The target is a response regulator from the Terrabacteria group, possibly a single domain of the full protein. Its binding site is a mostly helical surface where charged side chains surround alanines and leucines. The binder is a nanobody, and residues are numbered sequentially along each chain, not by an antibody scheme. All structures and binding effects here come from computation rather than experiment.

Target sequence: MKSGDFAGVPRGRSVALVSDDLMFASQLQAAMRRARGSFALVVGDAVPQVTTLFVDLNTDPARRLELVATLRTQRPFLEIIGFCHHADRELRRRALALGATRVVNNGALQRVALRLAGVQIGETS

Starting nanobody: QVQLAETGGGLVQPGGARTLSCAASESILDIAKMGWYRQAPGKPRELVAEIHVSGRTNYGDSLKGRFTISRDNAANTVNLQMNNLAPEDTALYYCNAHKIINRGLHEYWGQGTQVTVSS

Predicted structure:
Amino acid sequence: MKSGDFAGVPRGRSVALVSDDLMFASQLQAAMRRARGSFALVVGDAVPQVTTLFVDLNTDPARRLELVATLRTQRPFLEIIGFCHHADRELRRRALALGATRVVNNGALQRVALRLAGVQIGETS
Amino acid sequence: QVQLAETGGGLVQPGGARTLSCAASESILDIAKMGWYRQAPGKPRELVAEIHVSGRTNYGDSLKGRFTISRDNAANTVNLQMNNLAPEDTALYYCNAHKIINRGLHEYWGQGTQVTVSS
Repeated sequence: MKSGDFAGVPRGRSVALVSDDLMFASQLQAAMRRARGSFALVVGDAVPQVTTLFVDLNTDPARRLELVATLRTQRPFLEIIGFCHHADRELRRRALALGATRVVNNGALQRVALRLAGVQIGETS
Repeated sequence: QVQLAETGGGLVQPGGARTLSCAASESILDIAKMGWYRQAPGKPRELVAEIHVSGRTNYGDSLKGRFTISRDNAANTVNLQMNNLAPEDTALYYCNAHKIINRGLHEYWGQGTQVTVSS
């Protein structure tokens, strides 16, 4: 057996989503399939071990902001991407202060998903 | 760096009530958790009450029911309402804050405000 090869190390991005928006969940799932990564929809506070978490701040922001803070203290390197309406400047500021890695507006969300997919799409040699 | 300033201490008769306030130098909506601790002479510091950024509260074991923690977002304060005070409540009361900075949790303390319950 050659040393150095270990089973179980993921090759692609693993993504979870905290949102009630099933349309966005479907879009993100499709993007992750194209990127050959994994996707989990989370409804509640039990977030699986992932490399990136999207958090929908458009609804239930008080509880979801506490979730962001809690996850940041538990998982210092988790990429946490909040999203909300571009006019919600205070909500964006609070999410960043409580540990989000970045906050994007709702209109930019598809571009973020496509960038994840683009990183995994084949290249010309 | 969060600076915390307590007010509202002083002398109170047994059975009396008092509200302590803690003003923060940053928006309390950006602080993961704030709370009140107390220390009586010769005793260890103990949790009185805490409030999370969501508004969720937690109380020390022996203090629930007489004390209430709340936030005043307009005043940017965290307040402790103390009712039916007894001599056992005589202590130095400290405001505490837990803030996330650079992916880590940092703890800050105020200087404390004395509450003395005596007839």

At the start, the nanobody's first binding loop, CDR1, meets target Arg93, Arg94 and Ala97. CDR2 gathers around target Glu66 and reaches Leu98, while CDR3 lies against target Ala69, Arg72, Thr73 and Pro76. Each mutant is made from, and compared with, the best nanobody so far, called the incumbent.

## Mutant 1: position 56

What happens with lysine in place of Arg56, in CDR2?

Prediction: Binding is greatly reduced, and the starting design stays. Arg56 forms a salt bridge with target Glu66, whereas the lysine mutant cannot be placed reliably on the target. Both residues are positive, so arginine's longer reach or its broad, hydrogen-bonding guanidinium group probably matters too.

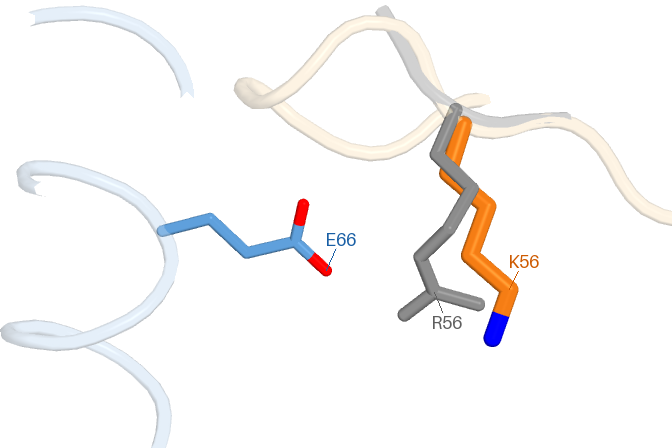
Lysine (orange) in place of Arg56 (gray), overlaid on the incumbent's pose, with target Glu66 in blue. Each close-up shows one of several predicted models, with close polar atoms joined by dashes; some don't hold up in repeat predictions, and the text doesn't count them.

## Mutant 2: positions 32 and 52

How does the nanobody fare with leucine in place of Ala32, in CDR1, and phenylalanine in place of His52, in CDR2?

Prediction: It is expected to be a stronger binder, and both changes are carried forward. Ala32 only grazes target Ala69 and Leu98, while leucine rests against Ala69. Phenylalanine lies against target Glu66, as histidine does. Fuller nonpolar packing may explain the gain, but neither change can be credited alone.

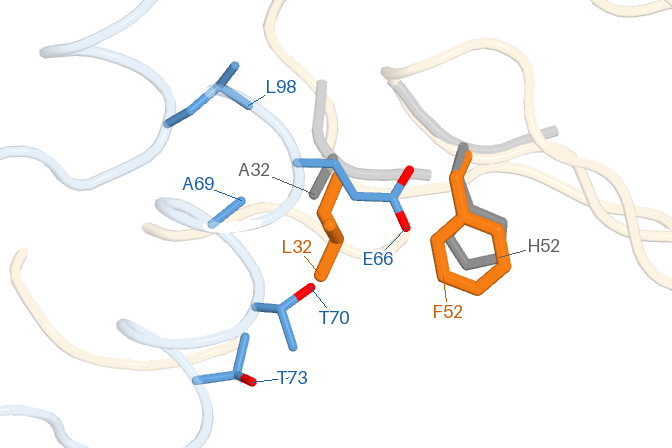
Leucine in place of Ala32 and phenylalanine in place of His52, with target Glu66, Ala69 and Leu98.

## Mutant 3: positions 29 and 100

What follows from serine in place of Leu29, in CDR1, and valine in place of Ile100, in CDR3?

Prediction: Binding is essentially unchanged, so neither change is kept. Serine preserves the packing and hydrogen bond with target Arg94, plausibly because that bond uses the binder's backbone. Valine still meets target Ala69 and Arg72 but trades Thr73 for Leu98.

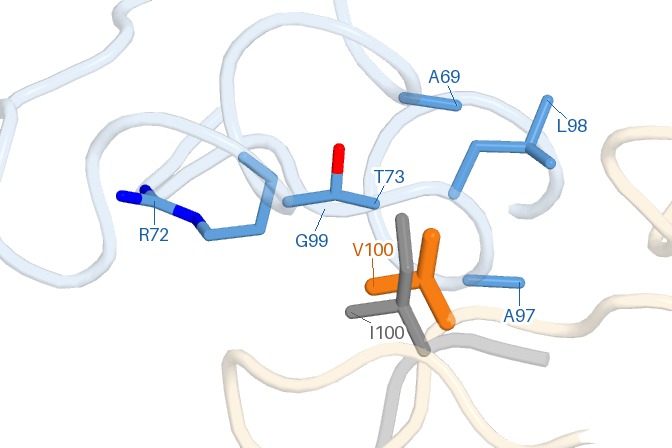
Valine in place of Ile100, with target Ala69, Arg72, Thr73 and Leu98.

## Mutant 4: position 56

What does asparagine in place of Arg56 do?

Prediction: The mutant is predicted to bind far worse and is set aside. No dependable pose emerges. Asparagine can form hydrogen bonds, but it is short and neutral, so losing the salt bridge to target Glu66 is a likely cause.

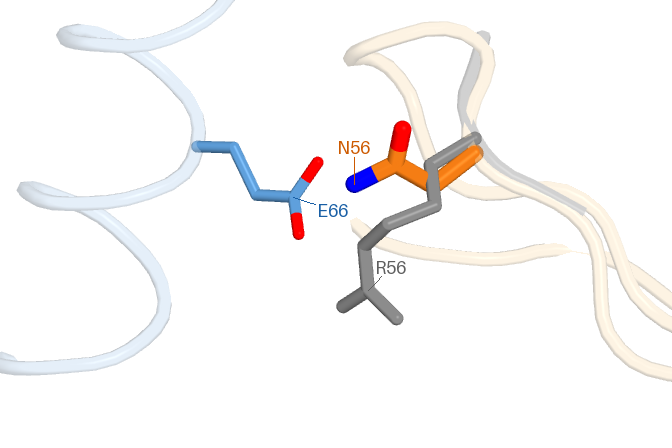
Asparagine in place of Arg56, overlaid on the incumbent's pose beside target Glu66.

## Mutant 5: positions 29 and 100

How about glutamine in place of Leu29, together with methionine in place of Ile100?

Prediction: By the model, this mutant is much less likely to bind, and the incumbent stands. Binder Leu29 normally meets target Arg94, and Ile100 lies on target Ala69, Arg72 and Thr73, but the mutant's placement is uncertain. Flexible methionine may fit less well than a branched residue, though glutamine could equally be responsible.

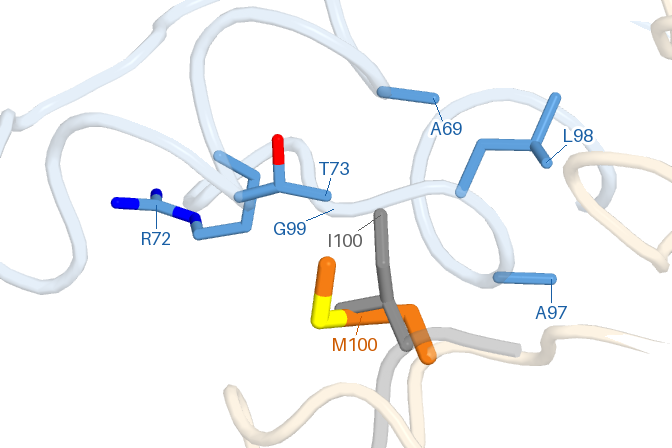
Methionine in place of Ile100, with target Ala69, Arg72, Thr73 and Leu98.

## Mutant 6: position 101

What is the effect of valine in place of Ile101, in CDR3?

Prediction: The change is predicted to boost binding and joins the incumbent. Neither side chain keeps steady contact with the target. Elsewhere, binder Arg56 gains packing against target Glu66, but the contacts do not show how a smaller residue at 101 helps.

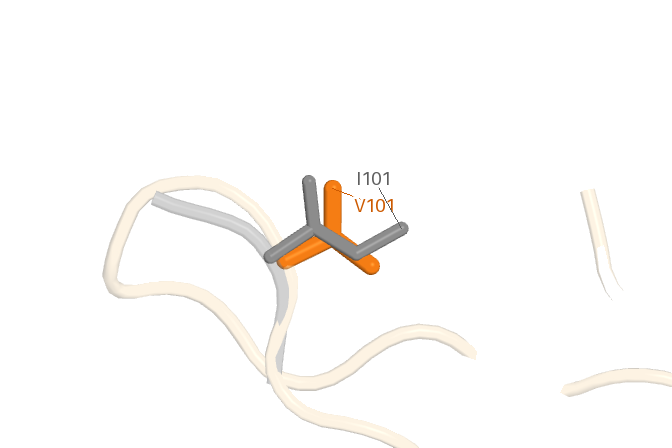
Valine in place of Ile101, with no target residue near enough to draw.

## Mutant 7: position 54

What comes of threonine in place of Ser54, in CDR2?

Prediction: A much weaker binder is expected, so serine stays. Ser54 sits against target Glu66 and hydrogen-bonds to it, while the mutant has no convincing pose. Threonine retains the hydroxyl, which suggests that its extra methyl group crowds the site or turns the hydroxyl away.

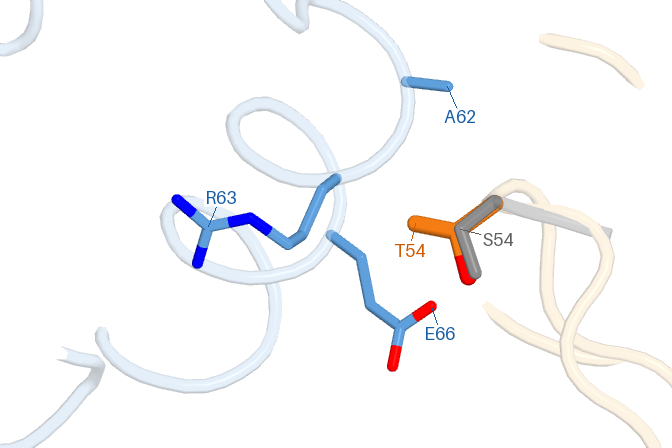
Threonine in place of Ser54, overlaid on the incumbent's pose, with target Ala62, Arg63 and Glu66.

## Mutant 8: position 105

How does glycine in place of Leu105, in CDR3, affect binding?

Prediction: This mutant is predicted to bind better and becomes the incumbent. Leucine leans on target Thr73, which glycine hardly reaches. Binder Ile100 gains contact with target Leu98, while binder Arg56 loses its packing on target Glu66 but keeps the salt bridge. Removing the side chain may let CDR3 settle more favorably.

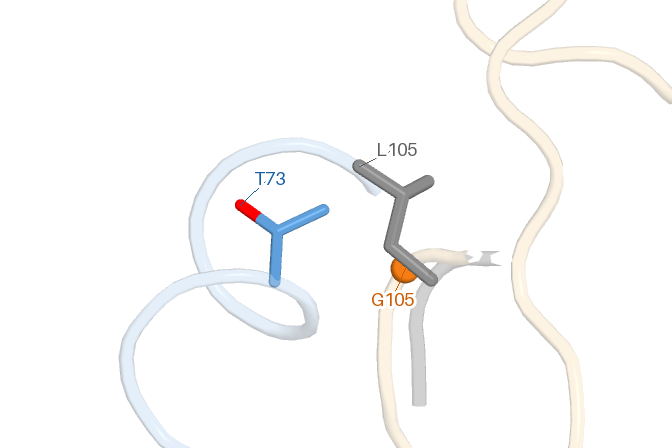
Glycine in place of Leu105, with target Thr73.

## Mutant 9: positions 32 and 56

What happens with valine in place of Leu32 and tyrosine in place of Arg56?

Prediction: Modelled binding is sharply reduced, and both changes are dropped. In the incumbent, Leu32 now touches target Glu66 as well as Ala69, and binder Arg56 pairs with Glu66. The mutant yields no trustworthy complex. Valine's shorter reach, tyrosine's lack of positive charge, or both could account for this.

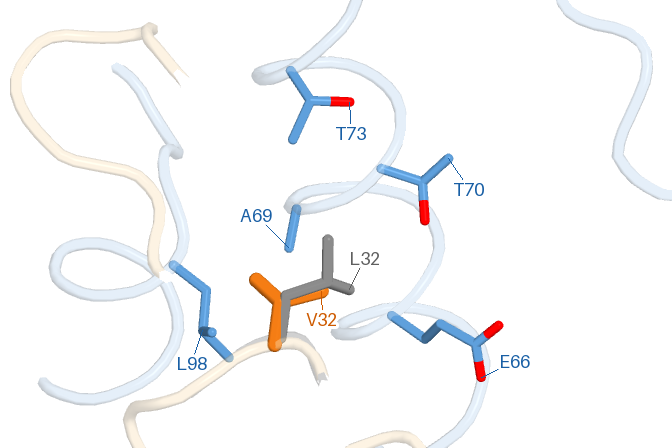
Valine in place of Leu32, overlaid on the incumbent's pose, with target Glu66, Ala69 and Leu98.

## Mutant 10: position 32

What does isoleucine in place of Leu32 do?

Prediction: It is predicted to diminish binding greatly, so leucine remains. Isoleucine keeps contact with target Ala69 but loses Glu66. Binder Ile100 also leaves target Ala69, and binder Arg56 comes near the similarly charged target Arg63. Branching closer to the backbone seems to disturb the fit well beyond this position.

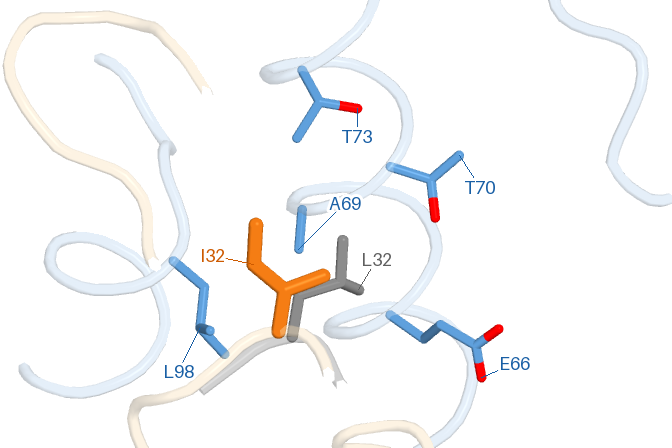
Isoleucine in place of Leu32, with target Glu66, Ala69, Thr70 and Leu98.

## Mutant 11: position 31

How does methionine in place of Ile31, in CDR1, compare?

Prediction: Computed binding is about the same, and the incumbent is retained. Either side chain merely brushes target Leu98, so this exchange of nonpolar residues probably has little to gain or lose.

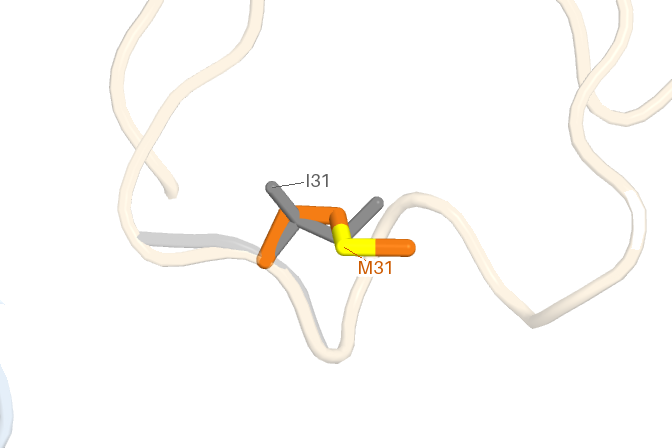
Methionine in place of Ile31, with no target residue close enough to show.

## Mutant 12: positions 32 and 52

What results from proline in place of Leu32 and isoleucine in place of Phe52?

Prediction: The mutant is expected to be a far weaker binder and is discarded. Both original residues lie against target Glu66, with leucine also on Ala69, but the new pair leaves the pose unresolved. Proline restricts the backbone and isoleucine lacks a flat ring, and either could spoil the packing.

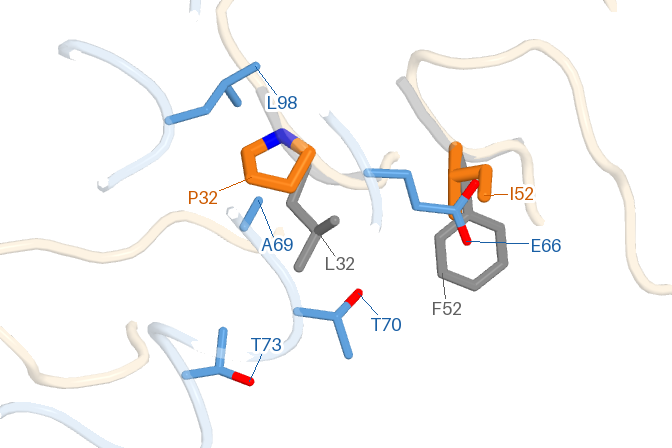
Proline in place of Leu32 and isoleucine in place of Phe52, overlaid on the incumbent's pose, with target Glu66 and Ala69.

## Mutant 13: position 54

How does the nanobody respond to tyrosine in place of Ser54?

Prediction: It is predicted to bind much worse, and serine is kept. Ser54 now nestles against target Ala62 and Glu66 while hydrogen-bonding to the glutamate. The mutant cannot be positioned with confidence, perhaps because the ring is too bulky and carries its hydroxyl too far out.

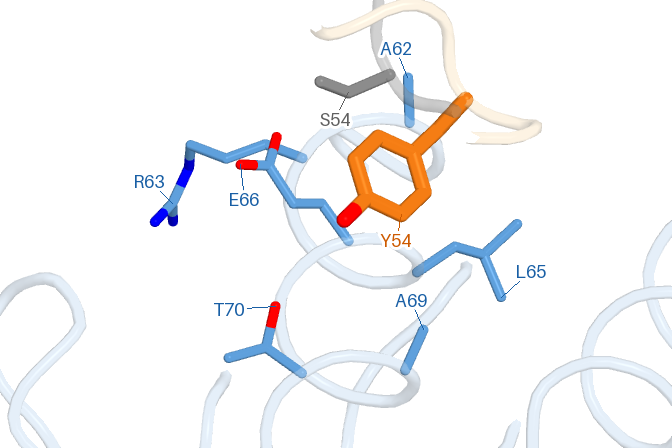
Tyrosine in place of Ser54, with target Ala62, Leu65, Glu66 and Ala69.

## Mutant 14: position 103

What follows from lysine in place of Arg103, in CDR3?

Prediction: Binding is effectively unchanged, so arginine stays. Arg103 rests on target Pro76 and hydrogen-bonds to its backbone, but lies near the positive target Arg72. Lysine keeps the packing and loses both the bond and the close approach of like charges, effects that may cancel.

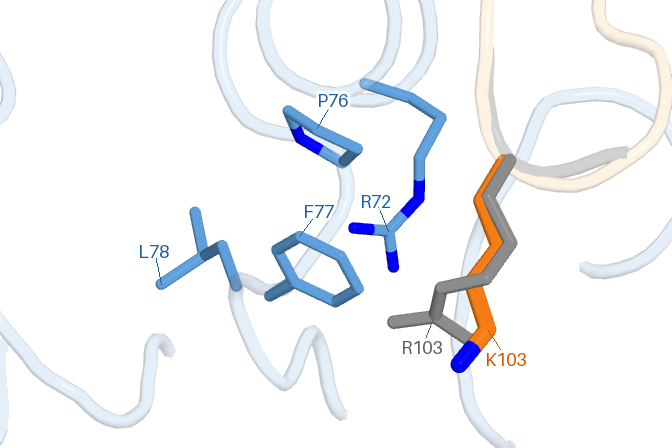
Lysine in place of Arg103, with target Arg72, Pro76, Phe77 and Leu78.

## Mutant 15: position 103

And what of glutamate in place of Arg103?

Prediction: The model makes this mutant far less likely to bind, and it is not adopted. A negative charge might be expected to attract target Arg72, but no salt bridge appears. Glutamate loses the hydrogen bond to target Pro76 and scarcely touches it. Given the lysine result, lost packing or reversed charge is a likelier cause than the missing bond.

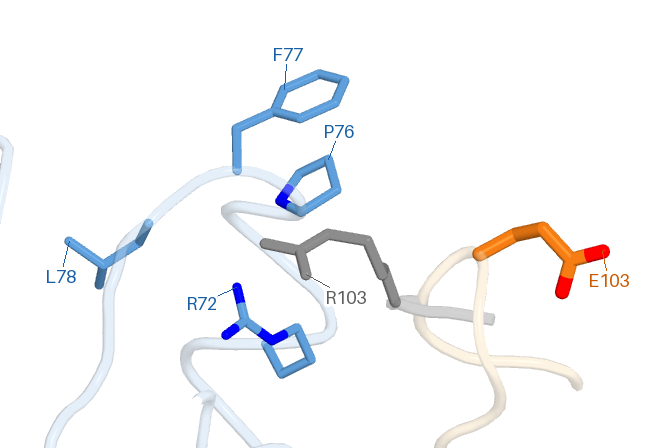
Glutamate in place of Arg103, with target Arg72 and Pro76.

## Mutant 16: position 30

What is the effect of threonine in place of Asp30, in CDR1?

Prediction: Expected binding holds roughly level, leaving the incumbent as it is. Threonine gives up aspartate's salt bridge with target Arg93, keeps contact with Ala97 and adds packing against Arg94. The new contact may compensate, or the bridge may contribute little, as is common for charge pairs exposed to water.

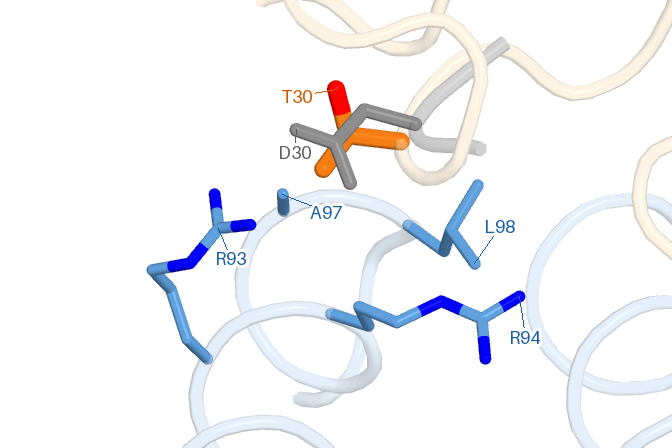
Threonine in place of Asp30, with target Arg93, Arg94 and Ala97.

## Mutant 17: position 54

What happens with methionine in place of Ser54?

Prediction: The change is predicted to diminish binding severely and is not kept. No reliable pose is found. Methionine has no hydroxyl to offer target Glu66 and is probably too long for the space serine occupies beside target Ala62.

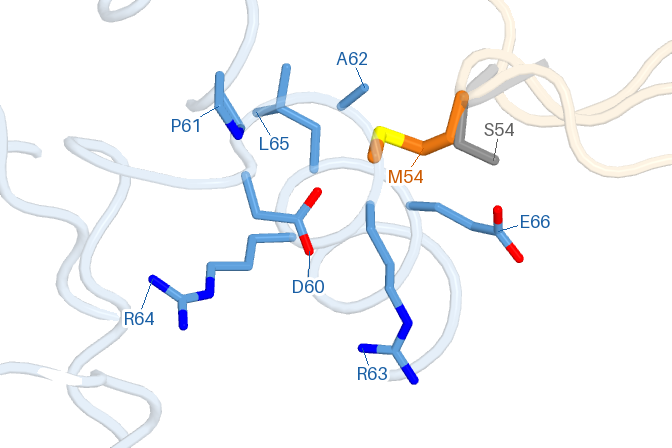
Methionine in place of Ser54, overlaid on the incumbent's pose, with target Ala62, Arg63 and Glu66.

## The resulting design

The best design is mutant 8, with leucine in place of Ala32, phenylalanine in place of His52, valine in place of Ile101 and glycine in place of Leu105. It is predicted to bind far better than the starting nanobody, and its interface is modelled with confidence.

Final nanobody: QVQLAETGGGLVQPGGARTLSCAASESILDILKMGWYRQAPGKPRELVAEIFVSGRTNYGDSLKGRFTISRDNAANTVNLQMNNLAPEDTALYYCNAHKIVNRGGHEYWGQGTQVTVSS

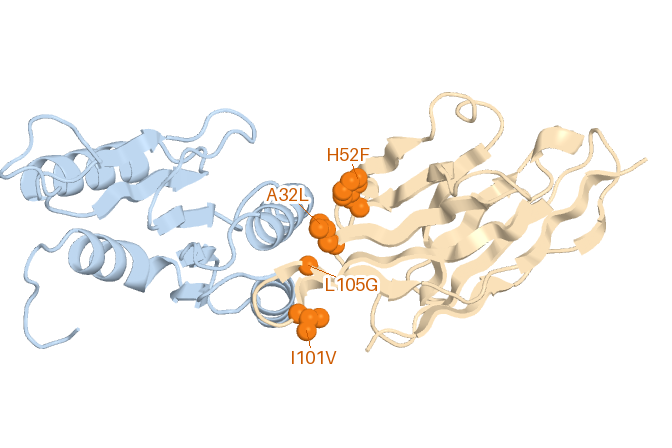
The whole final complex, with the target in pale blue, the binder in pale orange and side chains that differ from the start as orange spheres.

## What this target wants

The predictions favor a binder that fits closely around target Glu66: arginine at 56 for the salt bridge, a small serine at 54 for the hydrogen bond, and leucine at 32, phenylalanine at 52 and valine at 53 for packing. In CDR3 they favor a branched nonpolar residue at 100, against target Ala69, Arg72 and Leu98, and a long positive residue at 103, against target Pro76. Smaller residues are preferred nearby, namely valine at 101 and glycine at 105. Binder positions 29 to 31 appear to allow some variety.

By the same predictions, the things to avoid in the binder are replacing Arg56, enlarging Ser54, exchanging Leu32 for a residue that branches near the backbone, and putting glutamate at 103. Around target Glu66, similar chemistry seems insufficient without the matching shape.